The target is an excisionase family DNA binding protein from Desulfurobacteriaceae.

Target sequence: MPKELFNVKVYSVKEIARLLGKSESTIRRYIYDGQLGAIQIGREYLIPESELFAFIKKNQTKPNIWR

Starting antibody Fv, numbered sequentially along each chain (H: marks heavy-chain residues, L: light-chain residues, and target residues have no prefix): VH: EVQLVESGGGLVQPGGSLRLSCAASGFTFSSYTMSWVRQAPGKGLEWVSVIRINGNIDYADSVKGRFTISRHNSKNTLYLQMNSLRAEDTAVYYCAREGDGFDVWGQGTTVTVSS VL: DIVMTQSPSFLSASVGDRVTITCRASQGINDDLAWYQQKPGKAPKLLIYAADKLQSGVPSRFSGSGSGTEFTLTISSLQPEDFATYYCQQYTLRLPHTFGQGTKLEIK

Modelled complex:
């Protein structure tokens, strides 16, 4: 379940993995590579909703992700 | 076929410099995070440096300030500029493509730092 | 730095044996764990990624398990070509990436 941080919806790595149908390790790789923006708070990574939408938008217009 | 080929190794005196190159082929180079990993004679593996897809760079503490990683995406080439070389930098240097772990490795290039 | 400790450092076994190599992380690394095989004079080769996923082209006799801090590489029926040194490696978001010290596997 997403939560709010400073009135911004944020997602955990587990939640993003579930939403995208990917493993948590794959989501961590997206963060590591700089493809998916995240906020590090302590030892946790939280993905703002705006970063998730930016990631989706960037990938939904490229034919290779579907074909 | 996916391939990485390193070059530029050799014998150099302490304090000297070398520039390593890694030529990539068979994949979209600009879409991958790339690293250098080294192995001293008879020893294990040590990560040296990374340059990510977004251009962010990190170094192992042992080389920070002396080594510079860079890439030229249109030439499919990764570089490692090594300055102020020390005897402990003697190793085989591998270029590696980083996915989940290091999924593609070159054959390595040997750097020997000796008087 | 996350320290990776392999056990054993040296292993002698016969063709056909089941071989198990363990790897312990000094901190939790989730499943961000890879196993590599390295033969003398050659580059390492990725065998297992994400703790338990078999890399394409790797024989199914290789398997990985574990999560958190304890991980295992298993070769179900050792073949002559499996004589090599094996390394575990953590690749969490926290740098540096670190490798275990290696396990040299010799065939009796």
């Amino acid at each position: 379940m997403p939560k709010e941080l400073f009135n911004v919806k944020v997602y955990s790595v587990k939640e993003i993995a579930r939403l995208l149908g990917k493993s948590e390790s794959t989501i961590r790789r997206y963060i590591y590579d700089g493809q998916l923006g995240a906020i590090q708070i302590g030892r946790e990574y939280l993905i703002p909703e705006s970063e998730l939408f930016a990631f989706i938008k960037k990938n939904q217009t490229k034919p290779n992700i579907w074909r | 076929e996916v391939q990485l080929v390193e070059s530029g190794g050799g014998l150099v005196q302490p304090g000297g410099s070398l520039r390593l190159s890694c030529a990539a082929s068979g994949f979209t180079f600009s879409s991958y995070t790339m690293s250098w990993v080294r192995q001293a004679p008879g020893k294990g593996l040590e990560w040296v440096s990374v340059i990510r897809i977004n251009g962010n760079i990190d170094y192992a503490d042992s080389v920070k300030g002396r080594f510079t990683i860079s890439r030229h995406n249109s030439k499919n080439t990764l570089y490692l500029q090594m300055n102020s070389l020390r005897a402990e930098d003697t190793a085989v240097y591998y270029c590696a493509r980083e996915g989940d772990g290091f999924d593609v490795w070159g054959q390595g290039t040997t750097v020997t730092v000796s008087s | 730095d996350i320290v990776m400790t392999q056990s054993p450092s040296f292993l002698s076994a016969s063709v056909g044996d089941r071989v198990t190599i363990t790897c312990r992380a000094s901190q939790g690394i989730n499943d961000d764990l890879a196993w590599y095989q390295q033969k003398p004079g050659k580059a390492p080769k990725l065998l297992i990624y994400a703790a338990d996923k078999l890399q394409s082209g790797v024989p199914s006799r290789f398997s990985g398990s574990g999560s958190g801090t304890e991980f295992t590489l298993t070769i179900s029926s050792l073949q002559p070509e499996d004589f090599a040194t094996y390394y575990c490696q953590q690749y969490t978001l926290r740098l540096p990436h670190t490798f275990g010290q290696g396990t040299k596997l010799e065939i009796k």

All structures and binding effects described here are computed, and none has been measured.

## Variant 1: L:Y91R

L:Y91, in CDR-L3, only grazes the target's helical residue R29. With arginine in its place, predicted affinity is higher.

The backbone of L:R91 hydrogen-bonds to R29, although the mutation also brings like charges close together. H:E98 loses its close packing against R29, H:G99 its backbone hydrogen bond to R29, and L:H97 its hydrogen bond to Y32. These contacts do not readily explain the gain. L:Y91R becomes part of the parent sequence.

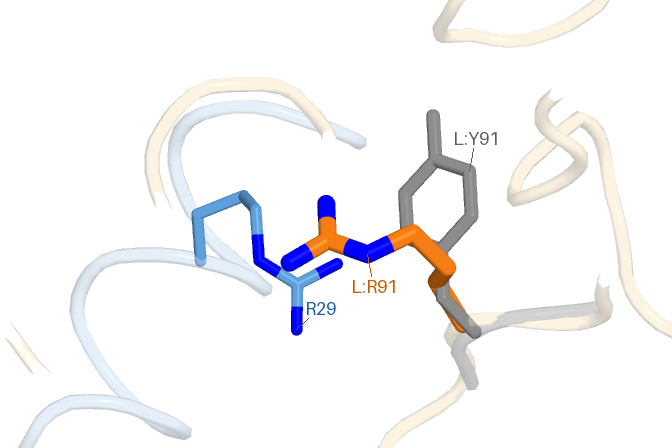
L:Y91R beside target R29, with the old side chain in gray, the new one in orange and the target in blue. Each close-up shows one of several predicted models, with close polar atoms joined by dashes; a bond that most other predictions lack is treated as absent in the text.

## Variant 2: L:H97W

L:H97, also in CDR-L3, rests against the ring of target Y32. Replacing it with tryptophan is predicted to impair binding severely.

The complex cannot be modelled reliably, so the new contacts are unknown. Tryptophan offers more aromatic surface, but its larger ring may not suit the space beside Y32. The parent sequence keeps histidine.

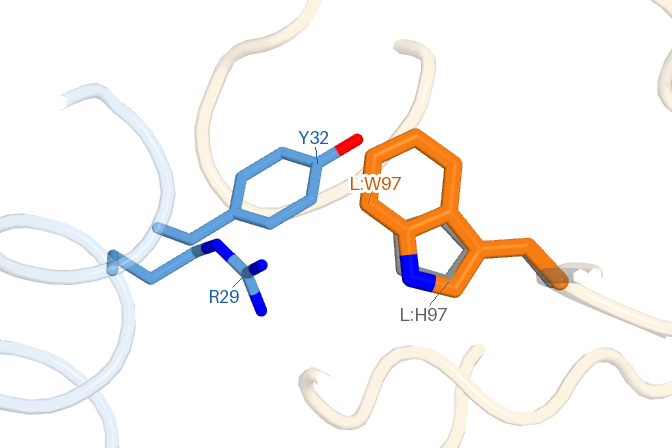
L:H97W laid onto the parent's pose, with target R29 and Y32.

## Variant 3: H:N54H

H:N54, in CDR-H2, lies against G34 in a target loop. Histidine here brings a predicted loss.

H:H54 still touches G34 and finds no new partner. Glycine has no side chain, so this contact is with the target's backbone, which a compact asparagine may follow more easily than a ring. The contacts themselves reveal no clear cause, and asparagine stays.

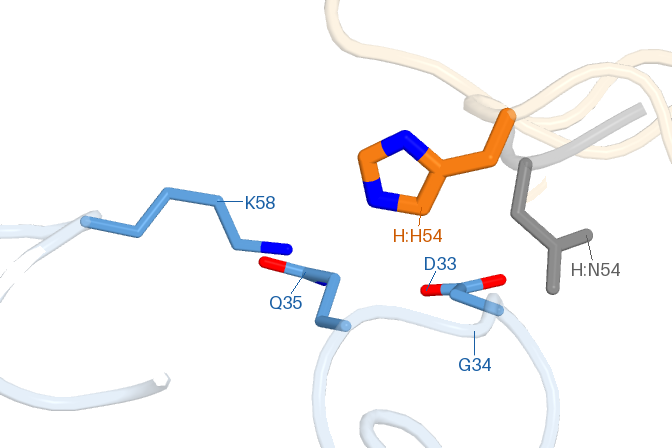
H:N54H with target D33, G34, Q35 and K58.

## Variant 4: H:D100M

H:D100, in CDR-H3, has no lasting contact with the target. Mutating it to methionine is predicted to boost binding.

H:M100 reaches S25, T26 and R29 on the target helix. H:G99 recovers its backbone hydrogen bond to R29, L:L93 now touches R28, and L:L95 sits against Y32. Meanwhile, H:E98 lets go of Y32, and L:R91 loses its backbone bond to R29.

The likely benefit is that a flexible, nonpolar side chain covers surface the aspartate left unused. Even a polar helix offers such surface, including the hydrocarbon stem of an arginine. H:D100M joins the parent sequence.

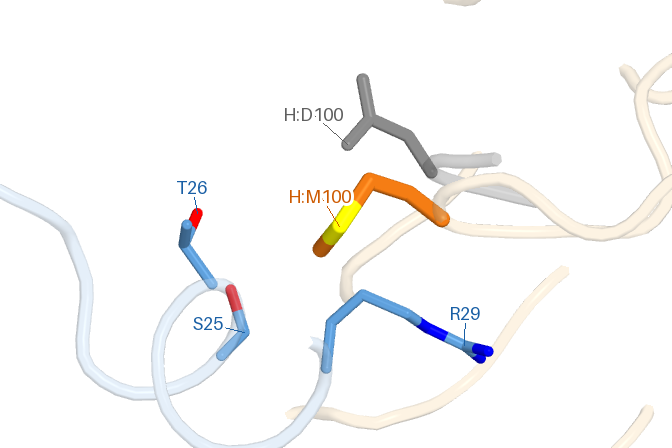
H:D100M with target S25, T26 and R29.

## Variant 5: L:D32E + L:L93I

L:D32, in CDR-L1, lies against target R28 and forms a salt bridge with it. L:L93, in CDR-L3, touches R28, I31, Y32 and Y45. Although both mutations are chemically conservative, predicted affinity is much lower.

L:E32 preserves the salt bridge, whereas L:I93 reaches only Y32 and Y45. L:L95 leaves Y32, and H:E98 regains its contact and hydrogen bond there. Isoleucine branches closer to the backbone than leucine and may fit this patch less well, but the longer acid could also contribute. Neither mutation is kept.

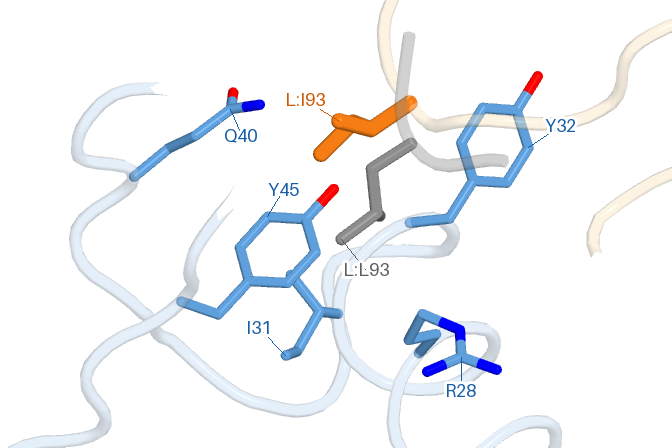
L:L93I with target R28, I31, Y32, Q40 and Y45.

## Variant 6: H:T33H

H:T33, in CDR-H1, hydrogen-bonds to target D33. Exchanging it for histidine gives a large predicted loss.

No dependable binding geometry emerges. Histidine can donate a hydrogen bond too, but its ring probably cannot place the donor where threonine's short side chain holds a hydroxyl. The parent sequence is unchanged.

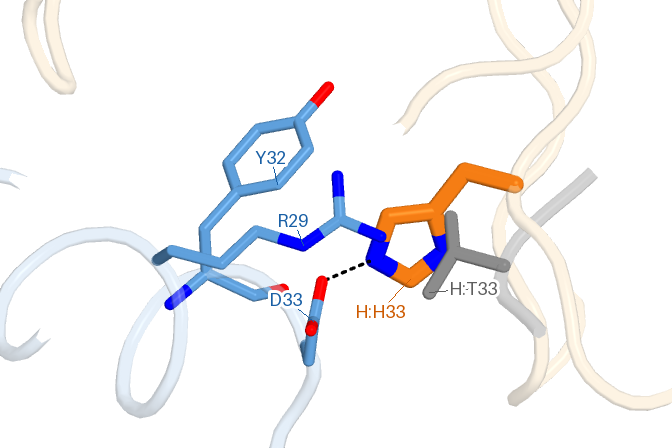
H:T33H with target R29, Y32 and D33.

## Variant 7: H:G99Q + L:H97M

H:G99, in CDR-H3, hydrogen-bonds to R29 through its backbone, and L:H97 contacts Y32. Together, these mutations are predicted to diminish binding sharply.

H:Q99 retains the backbone bond, but L:M97 only brushes Y32, and L:L95 loses that tyrosine. H:E98 returns to Y32 and also comes near the like charge of target D33. Weaker enclosure of Y32 is a plausible cause, as is the loss of glycine's conformational freedom. The two effects cannot be separated, and both mutations are dropped.

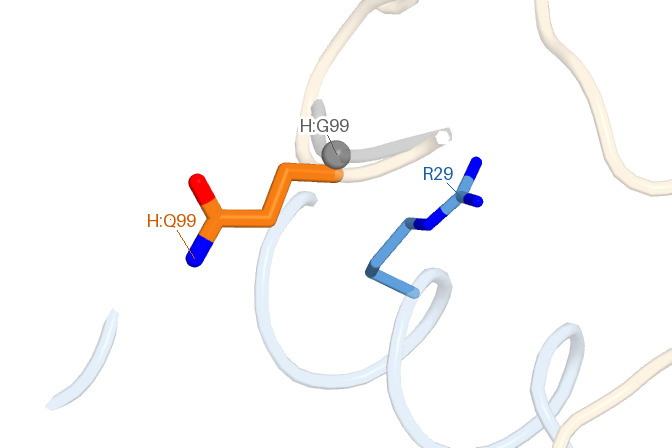
H:G99Q with target R29.

## Variant 8: L:N30K + L:D32N

Both CDR-L1 residues touch target R28, with L:D32 also supplying a salt bridge. The predicted affinity of this pair falls far below that of the parent sequence.

L:K30 puts a positive charge near R28, while L:N32 keeps contact but offers a neutral hydrogen bond in place of the salt bridge. H:E98 gains contacts with R29 and Y32. Both mutations make the loop less negative opposite an arginine, which probably accounts for the loss, though their shares are unknown. Neither is carried forward.

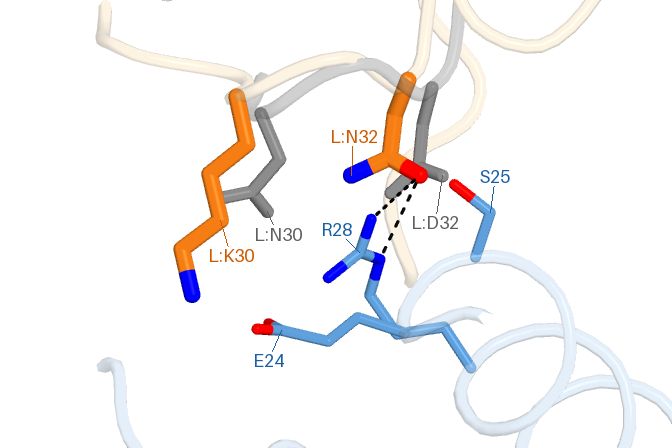
L:N30K + L:D32N with target E24, S25 and R28.

## Variant 9: H:R52Y

H:R52, in CDR-H2, lies along Y32 and D33 and hydrogen-bonds to the backbone of Y32. Tyrosine at this position is predicted to impair binding greatly.

H:Y52 touches the same residues without making the hydrogen bond. L:L93 loses R28 and L:L95 loses Y32, while H:E98 re-engages Y32. Arginine's reach and donor groups probably matter here, and its positive charge may suit the neighborhood of acidic D33. The arginine is retained.

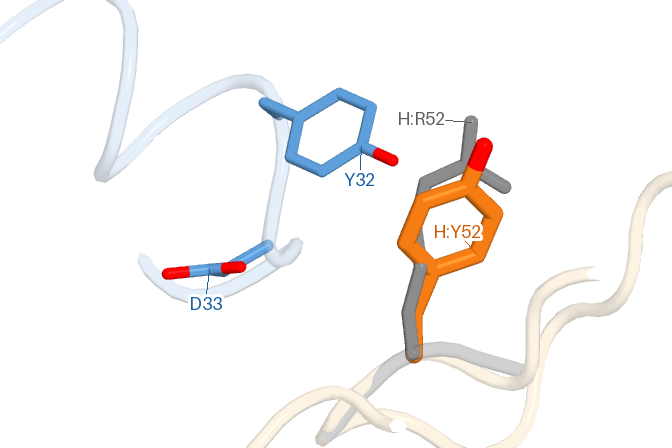
H:R52Y with target Y32 and D33.

## Variant 10: L:D32A

This mutation trims the aspartate that contacts and charge-pairs with R28 down to a methyl group. The result is a steep predicted loss.

L:A32 makes no persistent contact, and L:N30 also comes away from R28. New hydrogen bonds from L:D31 to S25 and from H:E98 to Y32 evidently do not compensate. As a single mutation, this isolates the importance of L:D32, which likely helps seat the loop against R28. Aspartate stays in the parent sequence.

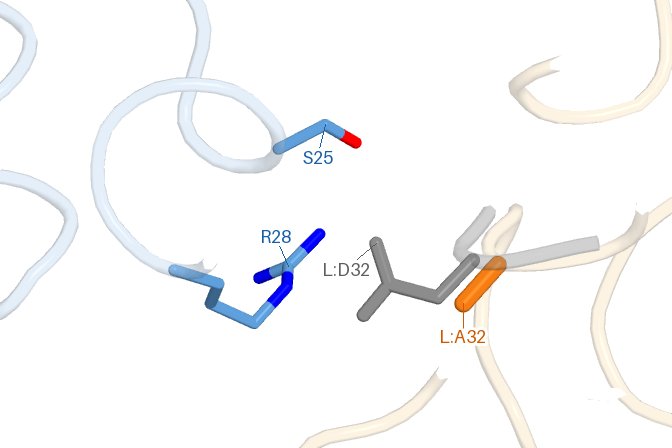
L:D32A with target S25 and R28.

## Variant 11: H:R52G + L:N30G

H:R52 engages Y32 and D33, and L:N30 touches R28. With glycine at both positions, predicted affinity drops drastically.

The prediction does not settle on a trustworthy complex. Removing these side chains takes away contact surface and may loosen both loops, but this pair alone cannot show which removal matters more. Both are discarded.

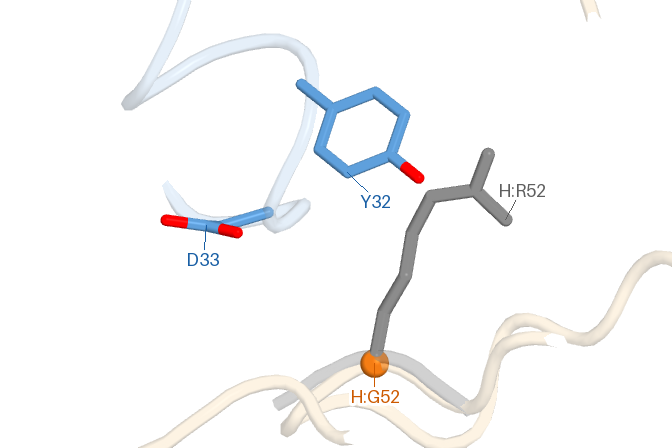
H:R52G laid onto the parent's pose, with target Y32 and D33.

## Variant 12: L:H97W

Tryptophan again replaces the histidine that touches Y32, now in a parent sequence carrying H:M100. It is predicted to diminish binding substantially.

This time the contacts can be read: L:W97 lies against Y32, and H:E98 hydrogen-bonds to Y32 while approaching the like charge of D33. The larger ring may shift its neighbors unfavorably. Since the loss appears in both backgrounds, a poor local fit seems likely, and histidine remains.

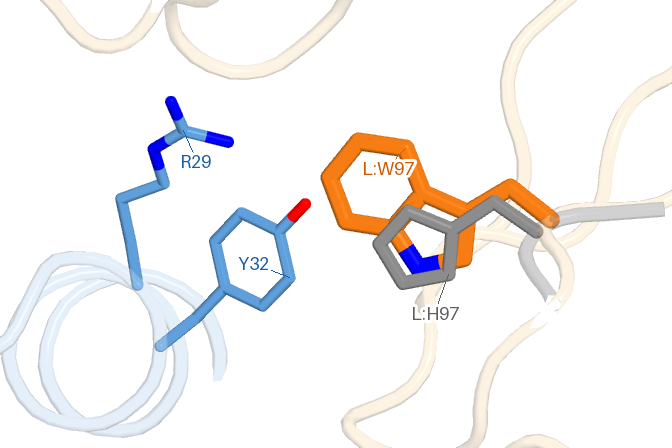
L:H97W with target R29 and Y32.

## Variant 13: H:R52G

Here the arginine that contacts Y32 and D33 and bonds to the Y32 backbone is removed on its own. A major predicted loss follows.

The bound arrangement is again too uncertain to interpret. This mutation is sufficient for a large loss without L:N30G, so variant 11 says little about L:N30. Together with H:R52Y, it suggests that the position needs arginine's particular chemistry as well as its bulk. The parent sequence stands.

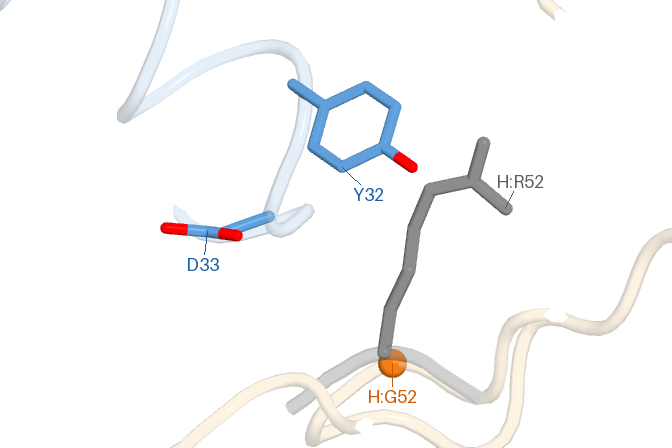
H:R52G laid onto the parent's pose, with target Y32 and D33.

## Variant 14: L:D32T

Threonine, small and polar, replaces the aspartate that touches R28 and pairs with its charge. Predicted affinity is far lower.

No reliable model of the interface results. Like alanine and asparagine, threonine cannot form the salt bridge, which supports a need for negative charge. Glutamate kept the bridge in variant 5, but the accompanying L:L93I leaves its own effect unresolved. L:D32 is kept.

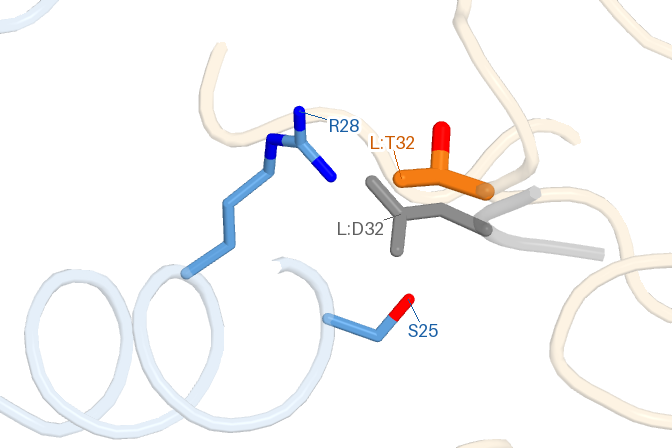
L:D32T with target S25 and R28.

## Variant 15: H:E98D + L:N30Y

H:E98, in CDR-H3, forms a salt bridge with R29, and L:N30 touches R28. Shortening the acid and introducing a tyrosine is predicted to improve binding.

H:D98 keeps the salt bridge and adds a hydrogen bond from its backbone to R29. L:Y30 lies against R28, and H:V50 comes into contact with Y32. The shorter acid may draw CDR-H3 closer to the helix, while an aromatic ring can make a good partner for arginine's flat, charged end. Neither mutation is tested alone, so the gain belongs to the pair, and both are carried forward.

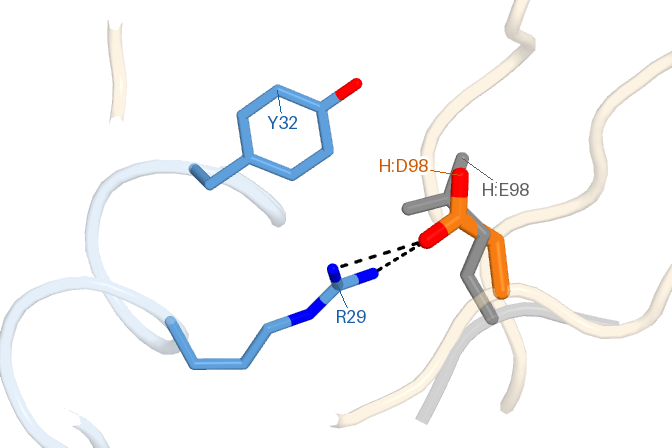
H:E98D with target R29 and Y32.

## The resulting design

The best design overall carries L:Y91R + H:D100M + H:E98D + L:N30Y. Its predicted affinity is much higher than that of the starting antibody, and its interface is modelled with confidence.

Final sequence: VH: EVQLVESGGGLVQPGGSLRLSCAASGFTFSSYTMSWVRQAPGKGLEWVSVIRINGNIDYADSVKGRFTISRHNSKNTLYLQMNSLRAEDTAVYYCARDGMGFDVWGQGTTVTVSS VL: DIVMTQSPSFLSASVGDRVTITCRASQGIYDDLAWYQQKPGKAPKLLIYAADKLQSGVPSRFSGSGSGTEFTLTISSLQPEDFATYYCQQRTLRLPHTFGQGTKLEIK

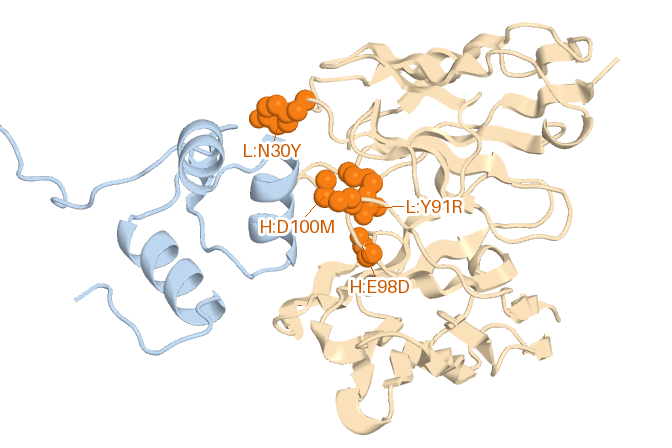
The whole final complex, with the target in pale blue, the antibody in pale orange and the side chains that differ from the start as orange spheres.

## What the predictions favor

The interface centers on the target helix bearing R28, R29, Y32 and D33. At R28, the predictions favor an acidic CDR-L1, with L:D31 and especially L:D32 forming salt bridges. Tyrosine at L:30 suits this setting, at least alongside H:E98D.

At R29, they favor an acid at H:98, backbone hydrogen bonds from H:D98 and H:G99, and a flexible nonpolar residue, H:M100, covering the helix toward S25. L:R91 is also favored, despite its charge and for reasons that remain unclear.

Y32 is best served by a close-fitting surround of H:V50, L:L95, L:H97 and L:L93, whose leucine also reaches R28, I31 and Y45. Toward the helix end, the preferred partners are arginine at H:52 for the Y32 backbone, threonine at H:33 for D33, and asparagine at H:54 against G34.

The predictions argue against neutralizing L:D32, replacing H:R52 with tyrosine or glycine, and putting bulkier rings at H:33, H:54 or L:97. With less certainty, because these mutations come in pairs, they also disfavor lysine at L:30, isoleucine at L:93, and glutamine at H:99 with methionine at L:97. Overall, they favor preserving the salt bridges and side-chain hydrogen bonds to R28, R29, D33 and the Y32 backbone while covering unused helix surface nearby.